User: How can a small protein grip a site made largely of β-strands, where backbone groups need hydrogen-bond partners and nonpolar side chains lie beside acidic loop residues? My target is jacalin-related lectin 19-like from Canna indica, possibly just one domain of it.

Target sequence: MATGGTWIDVGPMGGNGGNANDMKVSADRIVKMDFNYDTVVYGFTMTYETHGNQQSKYFGGTKHGRSNKEITLATDEYINSLSGYFSQKYYGHTVIVQLTLTTNKGQKLEIGNPQGSNFTLSMDDNGKILGFFGRTGEVLDAIGARCYITY

Starting 92-residue minibinder: MKEMEKKVKKYKDSLSEEQKDEFFSATDWKENKKNLRKILEFVGKNPDEFELRKVLNLANLVIPYIPKSKDYVYLIILFRDGDPIVKSRPRQ

Computed backbone of the complex, before any changes:
Amino acid sequence: MATGGTWIDVGPMGGNGGNANDMKVSADRIVKMDFNYDTVVYGFTMTYETHGNQQSKYFGGTKHGRSNKEITLATDEYINSLSGYFSQKYYGHTVIVQLTLTTNKGQKLEIGNPQGSNFTLSMDDNGKILGFFGRTGEVLDAIGARCYITY
Amino acid sequence: MKEMEKKVKKYKDSLSEEQKDEFFSATDWKENKKNLRKILEFVGKNPDEFELRKVLNLANLVIPYIPKSKDYVYLIILFRDGDPIVKSRPRQ
Repeated sequence: MATGGTWIDVGPMGGNGGNANDMKVSADRIVKMDFNYDTVVYGFTMTYETHGNQQSKYFGGTKHGRSNKEITLATDEYINSLSGYFSQKYYGHTVIVQLTLTTNKGQKLEIGNPQGSNFTLSMDDNGKILGFFGRTGEVLDAIGARCYITY
Repeated sequence: MKEMEKKVKKYKDSLSEEQKDEFFSATDWKENKKNLRKILEFVGKNPDEFELRKVLNLANLVIPYIPKSKDYVYLIILFRDGDPIVKSRPRQ
């Protein structure tokens, strides 16, 4: 029985390069995530709802990746797992090279290739990722998750 | 900050790196439950008074605190690198 909830920030996970940045979003729900990547992850555009309005916002560095991949969520669908890898693969800097998102409905988005150090944030049915922060420069150096936990 | 958060942080800071490796690599709920009981004892609580639940795999601990006269629920989240989070609410 969910009788209330709290917001927590997890991370960031990744390298210490770039600058600390925060999307400054605590969404009501995520509609879509569209990632830009190659051998490293550059960033993503998040489409989300707040107070009945749909908005989009980019988080990351440049959009120089030649690959794009997206995940679209149903109305009752939310991201409850974020895992990935960070590795020293960008001019001597440790940066995000692989990400995997999983939803409560079992939908999964995988981008990039595992290399280096692994991290995993996995919540059961009581947790949702509804925002992001991290470190960005020319690429996505580190990623953090703004989570809503019911308990 | 809450007094319990300070005690949970003190517990974590008292662990060696090897102990942290064992603590944060535990994936079996039976082992995670033992770790949570140790935290509760360290902060001066009786683990047998709690119904214990797992919520996060990165920081694997949720503690429902249920005293006989009052119902409280605690959320305890430990990170290997970073300060713990402790939340509480009345259970109703």

Model: All structures and outcomes here are computed predictions, plausible but not measured. Initially, the binder's first strand pairs with the target backbone at Ser122 and Asp124, while its later strands cover target Ile8, Ile149 and Tyr151. Each step mutates the parent sequence, meaning the best binder so far.

User: Binder Asp81 sits in a loop, with no steady target contact. After p.Asp81Gly, does predicted binding go down?

Model: No, it stays about level, so the parent sequence is unchanged. Gly81 makes no steady contact either, although binder Leu56 gains target Ile149 and binder Arg89 hydrogen-bonds to the backbone of target Ala2.

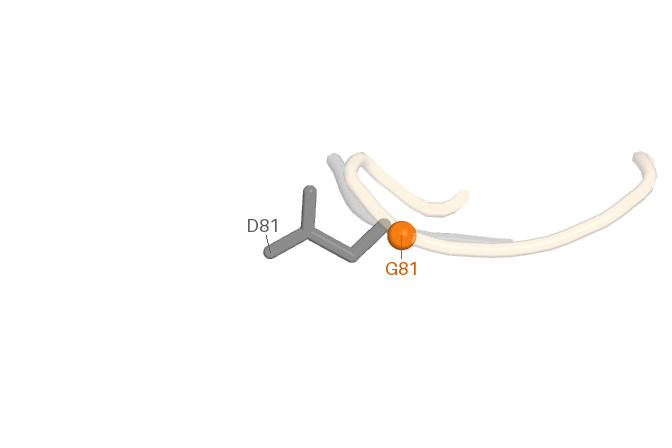
The site of p.Asp81Gly, with no target residue nearby; close-ups show old side chains in gray, new ones in orange and target residues in blue. Throughout, dashed lines are the polar contacts of just the one model drawn; the text follows the consensus of the predictions, so the two can differ.

User: In the binder's fourth strand, Ile85 rests against target Ile8, and in its tail Gln92 grazes target Met1 and Thr3. Is p.Ile85Gly + p.Gln92Glu harmful or helpful?

Model: Very harmful in the prediction, which yields no reliable docked arrangement. Glycine removes a nonpolar side chain and tends to loosen strands, but the added charge could also contribute.

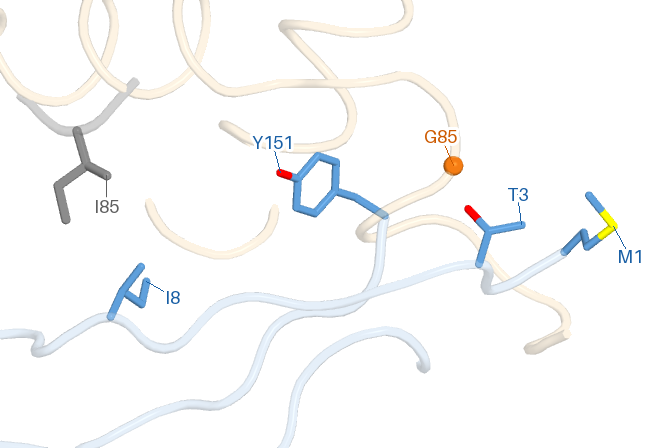
p.Ile85Gly on the parent's pose, with target Met1, Thr3, Ile8 and Tyr151.

User: Binder Leu75, in the third strand, contacts target Ile149 and Tyr151, and binder Lys87, in the fourth, lies against that same tyrosine. Does p.Leu75Ile + p.Lys87Tyr bind more tightly?

Model: No, predicted binding is far weaker, and the binder cannot be placed with confidence. Earlier branching or a bulky ring may spoil the fit around Tyr151.

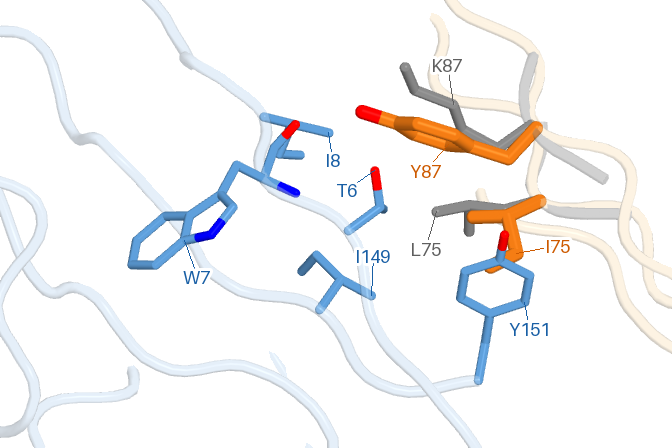
p.Leu75Ile + p.Lys87Tyr on the parent's pose, near target Thr6, Ile8, Ile149 and Tyr151.

User: Binder Leu78, in the third strand, has no lasting target contact. Does p.Leu78Ile outperform the parent sequence?

Model: Yes, it is predicted to, and it becomes the parent sequence. Ile78 also stays off the target, so contacts do not explain the gain. Isoleucine's preference for β-strands may steady the binder's sheet.

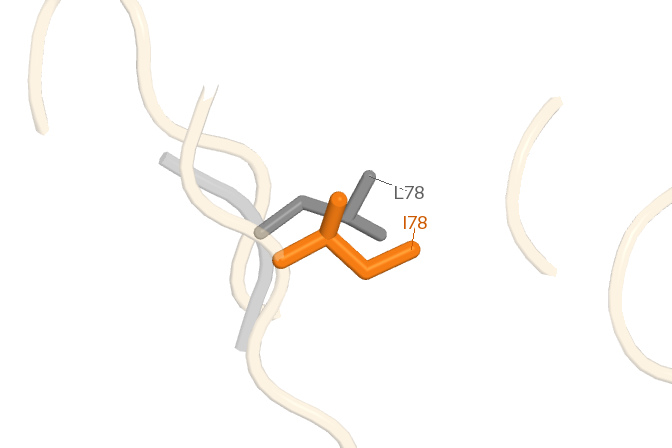
p.Leu78Ile, with no target residue close enough to draw.

User: In the binder's first strand, Val55 brushes target Met123, Asp124, Asn126 and Ile149, while Leu58 lies on target Thr120 and Leu121. Does p.Val55His + p.Leu58Arg lower binding?

Model: Yes, sharply in the prediction, leaving no dependable complex. Putting polar or charged groups against a largely nonpolar patch is probably costly, though the two effects cannot be separated.

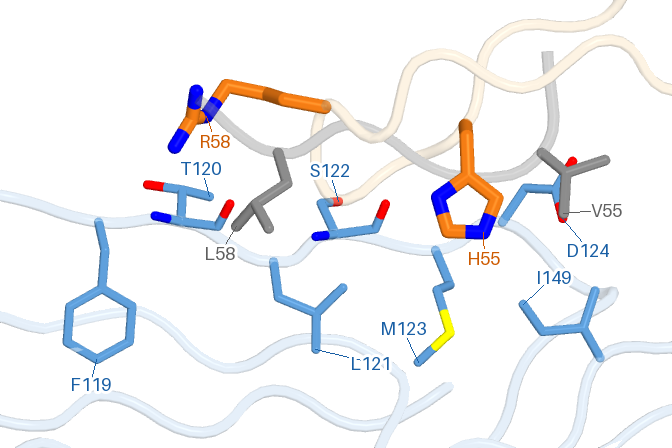
p.Val55His + p.Leu58Arg on the parent's pose, beside target Phe119 through Asp124 and Ile149.

User: Binder Tyr65, in the second strand, touches target Tyr151, and binder Ile85 still meets target Ile8. Does p.Tyr65Phe + p.Ile85Leu help or harm?

Model: It is predicted to do great harm, and the docking becomes uncertain. Both changes look conservative, yet one removes a hydroxyl and the other a strand-favoring β-branch. Either could matter.

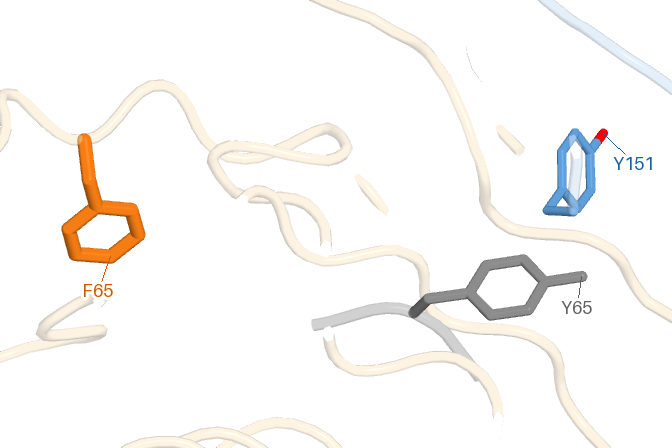
p.Tyr65Phe on the parent's pose, with target Tyr151.

User: Binder Asp81 still has no steady target partner. With Ile78 now present, does p.Asp81Gly tighten binding?

Model: No, predicted binding is much weaker, with no trustworthy placement. The same mutation was neutral earlier, and contacts do not explain the difference. Loop flexibility may matter more alongside Ile78, or the prediction may simply be fragile.

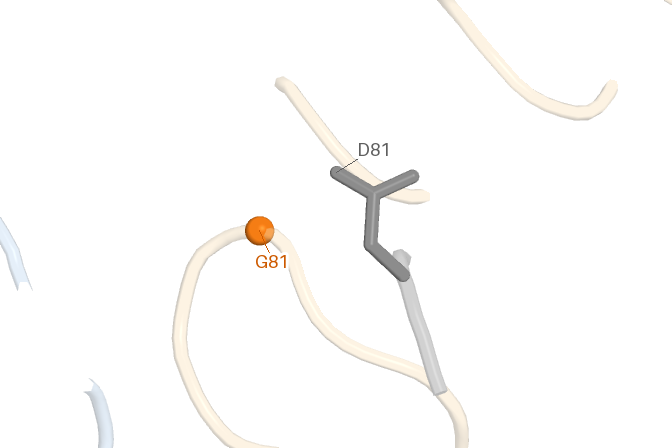
p.Asp81Gly on the parent's pose, with no target residue in range.

User: In the binder's third strand, Tyr74 lightly touches target Tyr151, and Phe79 grazes target Asp9. Does p.Tyr74Phe + p.Phe79Leu outperform the parent sequence?

Model: No, it underperforms in the prediction. Phe74 keeps the light touch, while Leu79 has no steady contact. The smaller side chain may fall short of the target, but the missing hydroxyl could count too.

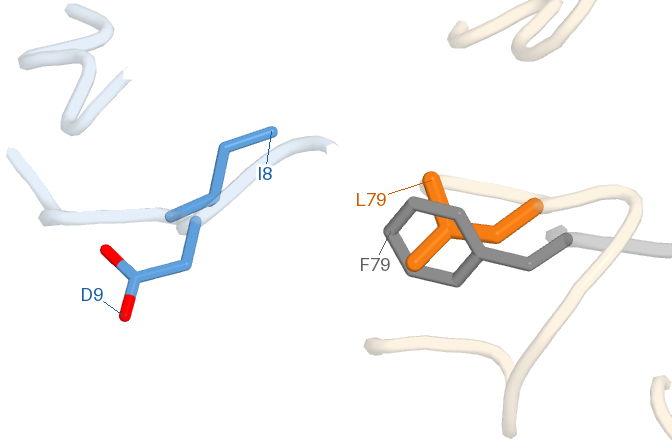
p.Phe79Leu, near target Ile8 and Asp9.

User: Binder Ile85 leans on target Ile8, and binder Ser88, on the same strand, just reaches target Tyr151. After p.Ile85Val + p.Ser88Asn, does binding drop?

Model: Yes, it is predicted to drop steeply, without a convincing bound arrangement. Valine keeps the β-branch, so branching alone does not protect this variant. Glycine, leucine and valine all accompany large losses here, suggesting that isoleucine's shape matters, but each comes with another mutation.

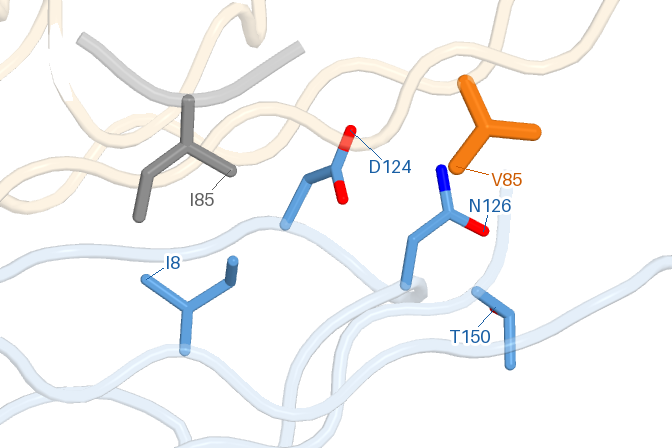
p.Ile85Val on the parent's pose, with target Ile8, Asp124, Asn126 and Thr150.

User: Binder Asn32, in the third helix, makes no steady target contact, while binder Leu56, in the first strand, presses on target Leu121 and Met123. Is p.Asn32His + p.Leu56Val harmful or helpful?

Model: Very helpful in the prediction, and both enter the parent sequence. His32 stays off the target, and Val56 only skims target Ser122, Met123 and Asp124. The binder shifts: its Leu58 trades target Leu121 for Met123, Ala59 reaches target Met13, and Leu75 reaches target Thr6. Binder Asn57 loses its backbone bond to target Ser122, and binder Ile77 eases off target Ile8. The smaller valine may permit a better overall seating, though this step cannot separate its role from histidine's.

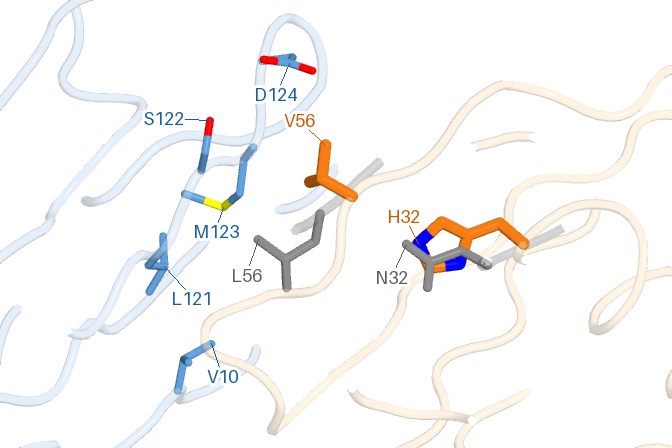
p.Asn32His + p.Leu56Val, with target Val10 and Leu121 through Asp124.

User: Binder Lys30, in the third helix, has no steady target partner, and binder Arg53, in the first strand, rests on target Asn126. Does p.Lys30Glu + p.Arg53Asp bind more tightly?

Model: No, modelled binding is far weaker, and no reliable complex emerges. Both mutations reverse a positive charge, and Asp53 might be repelled by target Asp124 and Asp125.

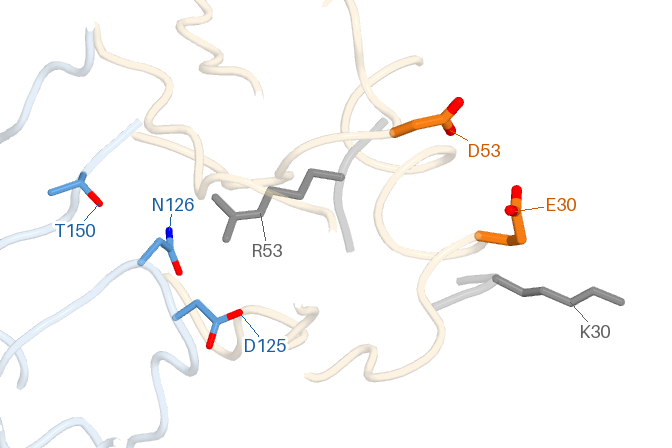
p.Lys30Glu + p.Arg53Asp on the parent's pose, with target Asp125, Asn126 and Thr150.

User: Binder Gln19, in the second helix, has no regular contact with the target. Does p.Gln19Glu outperform the parent sequence?

Model: No, it is predicted to underperform. Glu19 stays off the target too, while binder Leu61 gains target Met13 and binder Ile77 regains target Ile8. These contacts do not account for the decline.

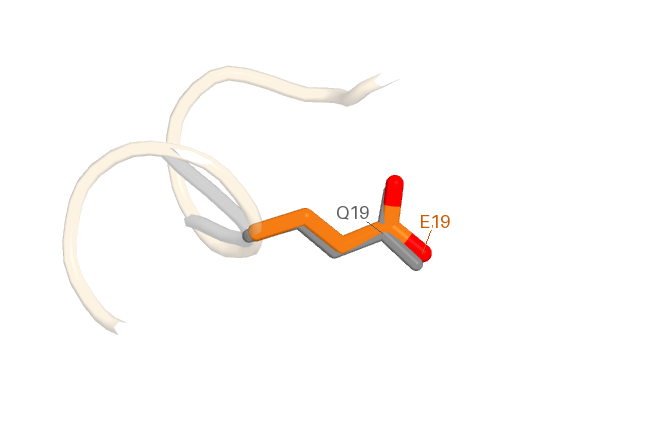
p.Gln19Glu, with the parent laid onto the new pose and no target residue nearby.

User: Binder Ile77 grazes target Thr6 and Ile8. Binder Arg89, in the fourth strand, lies against target Thr3 and Tyr151 and hydrogen-bonds to the backbone of target Ala2 and Tyr151. Does p.Ile77Phe + p.Arg89Leu reduce binding?

Model: Yes, greatly, in the prediction. Phe77 meets target Ile8 and Ile149, and Leu89 meets Thr6 and Tyr151, but leucine cannot supply arginine's side-chain hydrogen bonds. The binder shifts, gaining contacts at Val55 and Val56, while its Leu58 leaves target Val10 and its Ala59 loses target Met13 and a backbone bond to Thr120. The new nonpolar contacts apparently cannot offset these losses.

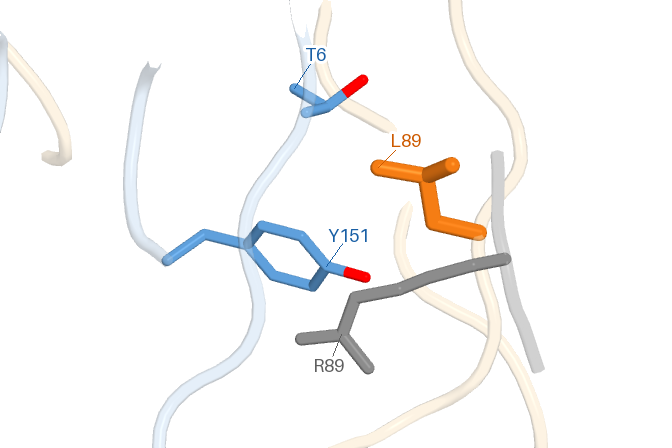
p.Arg89Leu with target Thr6 and Tyr151, the parent laid onto the new pose.

User: Binder Leu75 now sits on target Thr6 and Tyr151, with Ile77 still skimming target Thr6 and Ile8. Would p.Leu75Ile + p.Ile77Met help or harm?

Model: The prediction is heavy harm. Ile75 keeps only Thr6, and Met77 has no steady contact. The binder moves, recovering earlier contacts with target Leu121 and Ser122 and adding one with Ile149, but its Leu58, Ala59 and Phe79 leave target Met123, Met13 and Ile8, respectively. Both variants containing Ile75 fare badly, hinting that leucine reaches Tyr151 better, though neither isolates it.

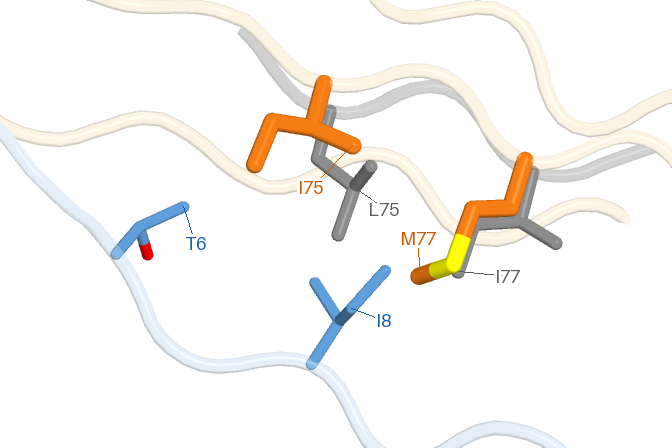
p.Leu75Ile + p.Ile77Met with target Thr6 and Ile8, the parent laid onto the new pose.

User: Binder Val56 only brushes target Ser122, Met123 and Asp124. Does restoring leucine with p.Val56Leu tighten binding?

Model: No, predicted binding is far weaker. Yet Leu56 settles against target Met123 and Ile149, binder Asn57 regains its backbone bond to target Ser122, and binder Leu58 and Leu61 gain target Leu121 and Met13. Added contacts do not explain the loss, but this reversal suggests that valine matters to the earlier gain.

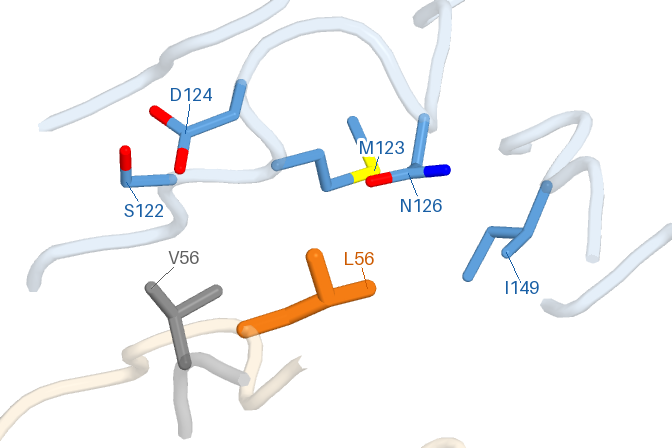
p.Val56Leu, with target Ser122, Met123, Asp124, Asn126 and Ile149.

User: Binder Val56 has those same light contacts, and binder Pro67, in the second strand, has no steady ones. Does p.Val56Leu + p.Pro67Ile outperform the parent sequence?

Model: Yes, it is predicted to, and it becomes the parent sequence. Leu56 lies on target Met123, while Ile67 stays off the target. Binder Lys54 gains a salt bridge to target Asp124 and a hydrogen bond to Asn126. Binder Leu58 regains target Leu121, and Leu75 leaves target Thr6. Since p.Val56Leu alone fares badly, p.Pro67Ile makes the difference. Replacing proline restores a backbone NH, perhaps regularizing the sheet so that leucine fits.

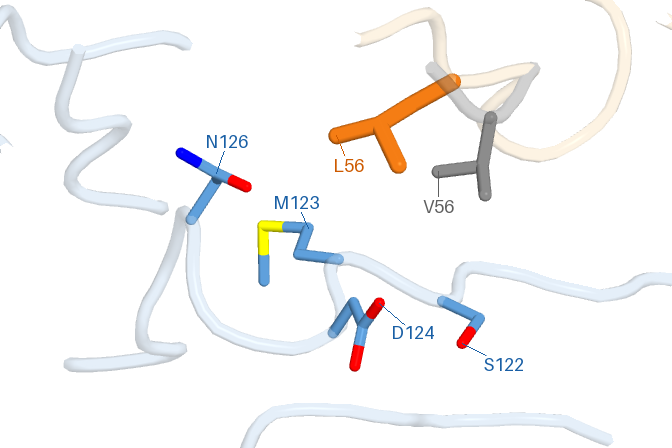
p.Val56Leu, with target Ser122, Met123, Asp124 and Asn126.

User: Binder Ile66, in the second strand, contacts target Asn126 and Tyr151. After p.Ile66Lys, does binding go down?

Model: Yes, a long way in the prediction. Lys66 keeps only Tyr151, and binder Ser88 loses its backbone hydrogen bond to that residue. A flexible, charged side chain probably supports this corner less well than compact, nonpolar isoleucine.

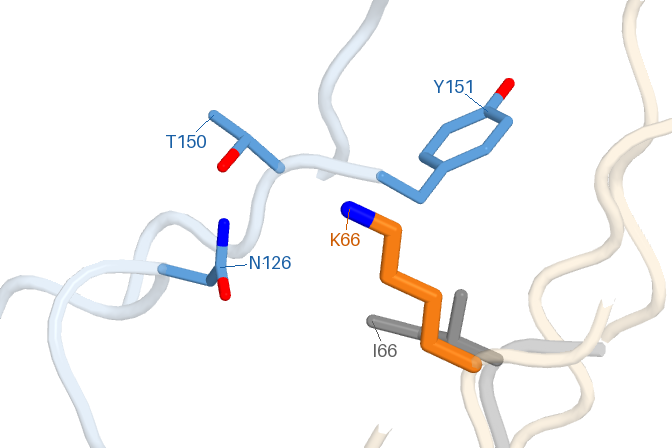
p.Ile66Lys, with target Asn126, Thr150 and Tyr151.

User: Which design is best overall?

Model: The one carrying p.Asn32His + p.Pro67Ile + p.Leu78Ile, with position 56 back at leucine. It is predicted to bind far better than the start, with a confidently modelled interface.

Final sequence: MKEMEKKVKKYKDSLSEEQKDEFFSATDWKEHKKNLRKILEFVGKNPDEFELRKVLNLANLVIPYIIKSKDYVYLIIIFRDGDPIVKSRPRQ

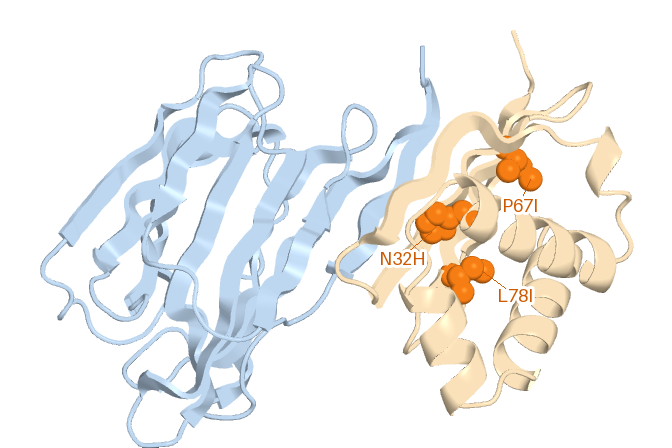
The final complex, with the target pale blue, the binder pale orange and side chains that differ from the start as orange spheres.

User: What does this target want from a binder?

Model: The predictions favor nonpolar coverage with polar anchors at the edges. Binder Leu56, Leu58, Ala59, Leu61 and Val62 cover target Val10, Met13, Leu121 and Met123, with Ala59 also pairing with the backbone of target Thr120. Binder Phe79 covers target Ile8. Around target Tyr151, the favored side chains are aliphatic Ile66, Val73 and Leu75, plus long, basic Lys87 and Arg89. Hydrogen bonds from binder Ser88 and Arg89 hold that tyrosine, and Arg89 also bonds to target Thr3. At the other edge, positive Lys54 complements target Asp124.

The predictions also favor strand-forming isoleucine at binder positions 67 and 78, although neither steadily touches the target, and the better size at 56 depends on that framework. They disfavor lysine at 66 and extra acidity at 19. Less certainly, because the mutations come in pairs, they argue against charge at 58, an acid at 53, and replacing Leu75, Ile85 or Arg89.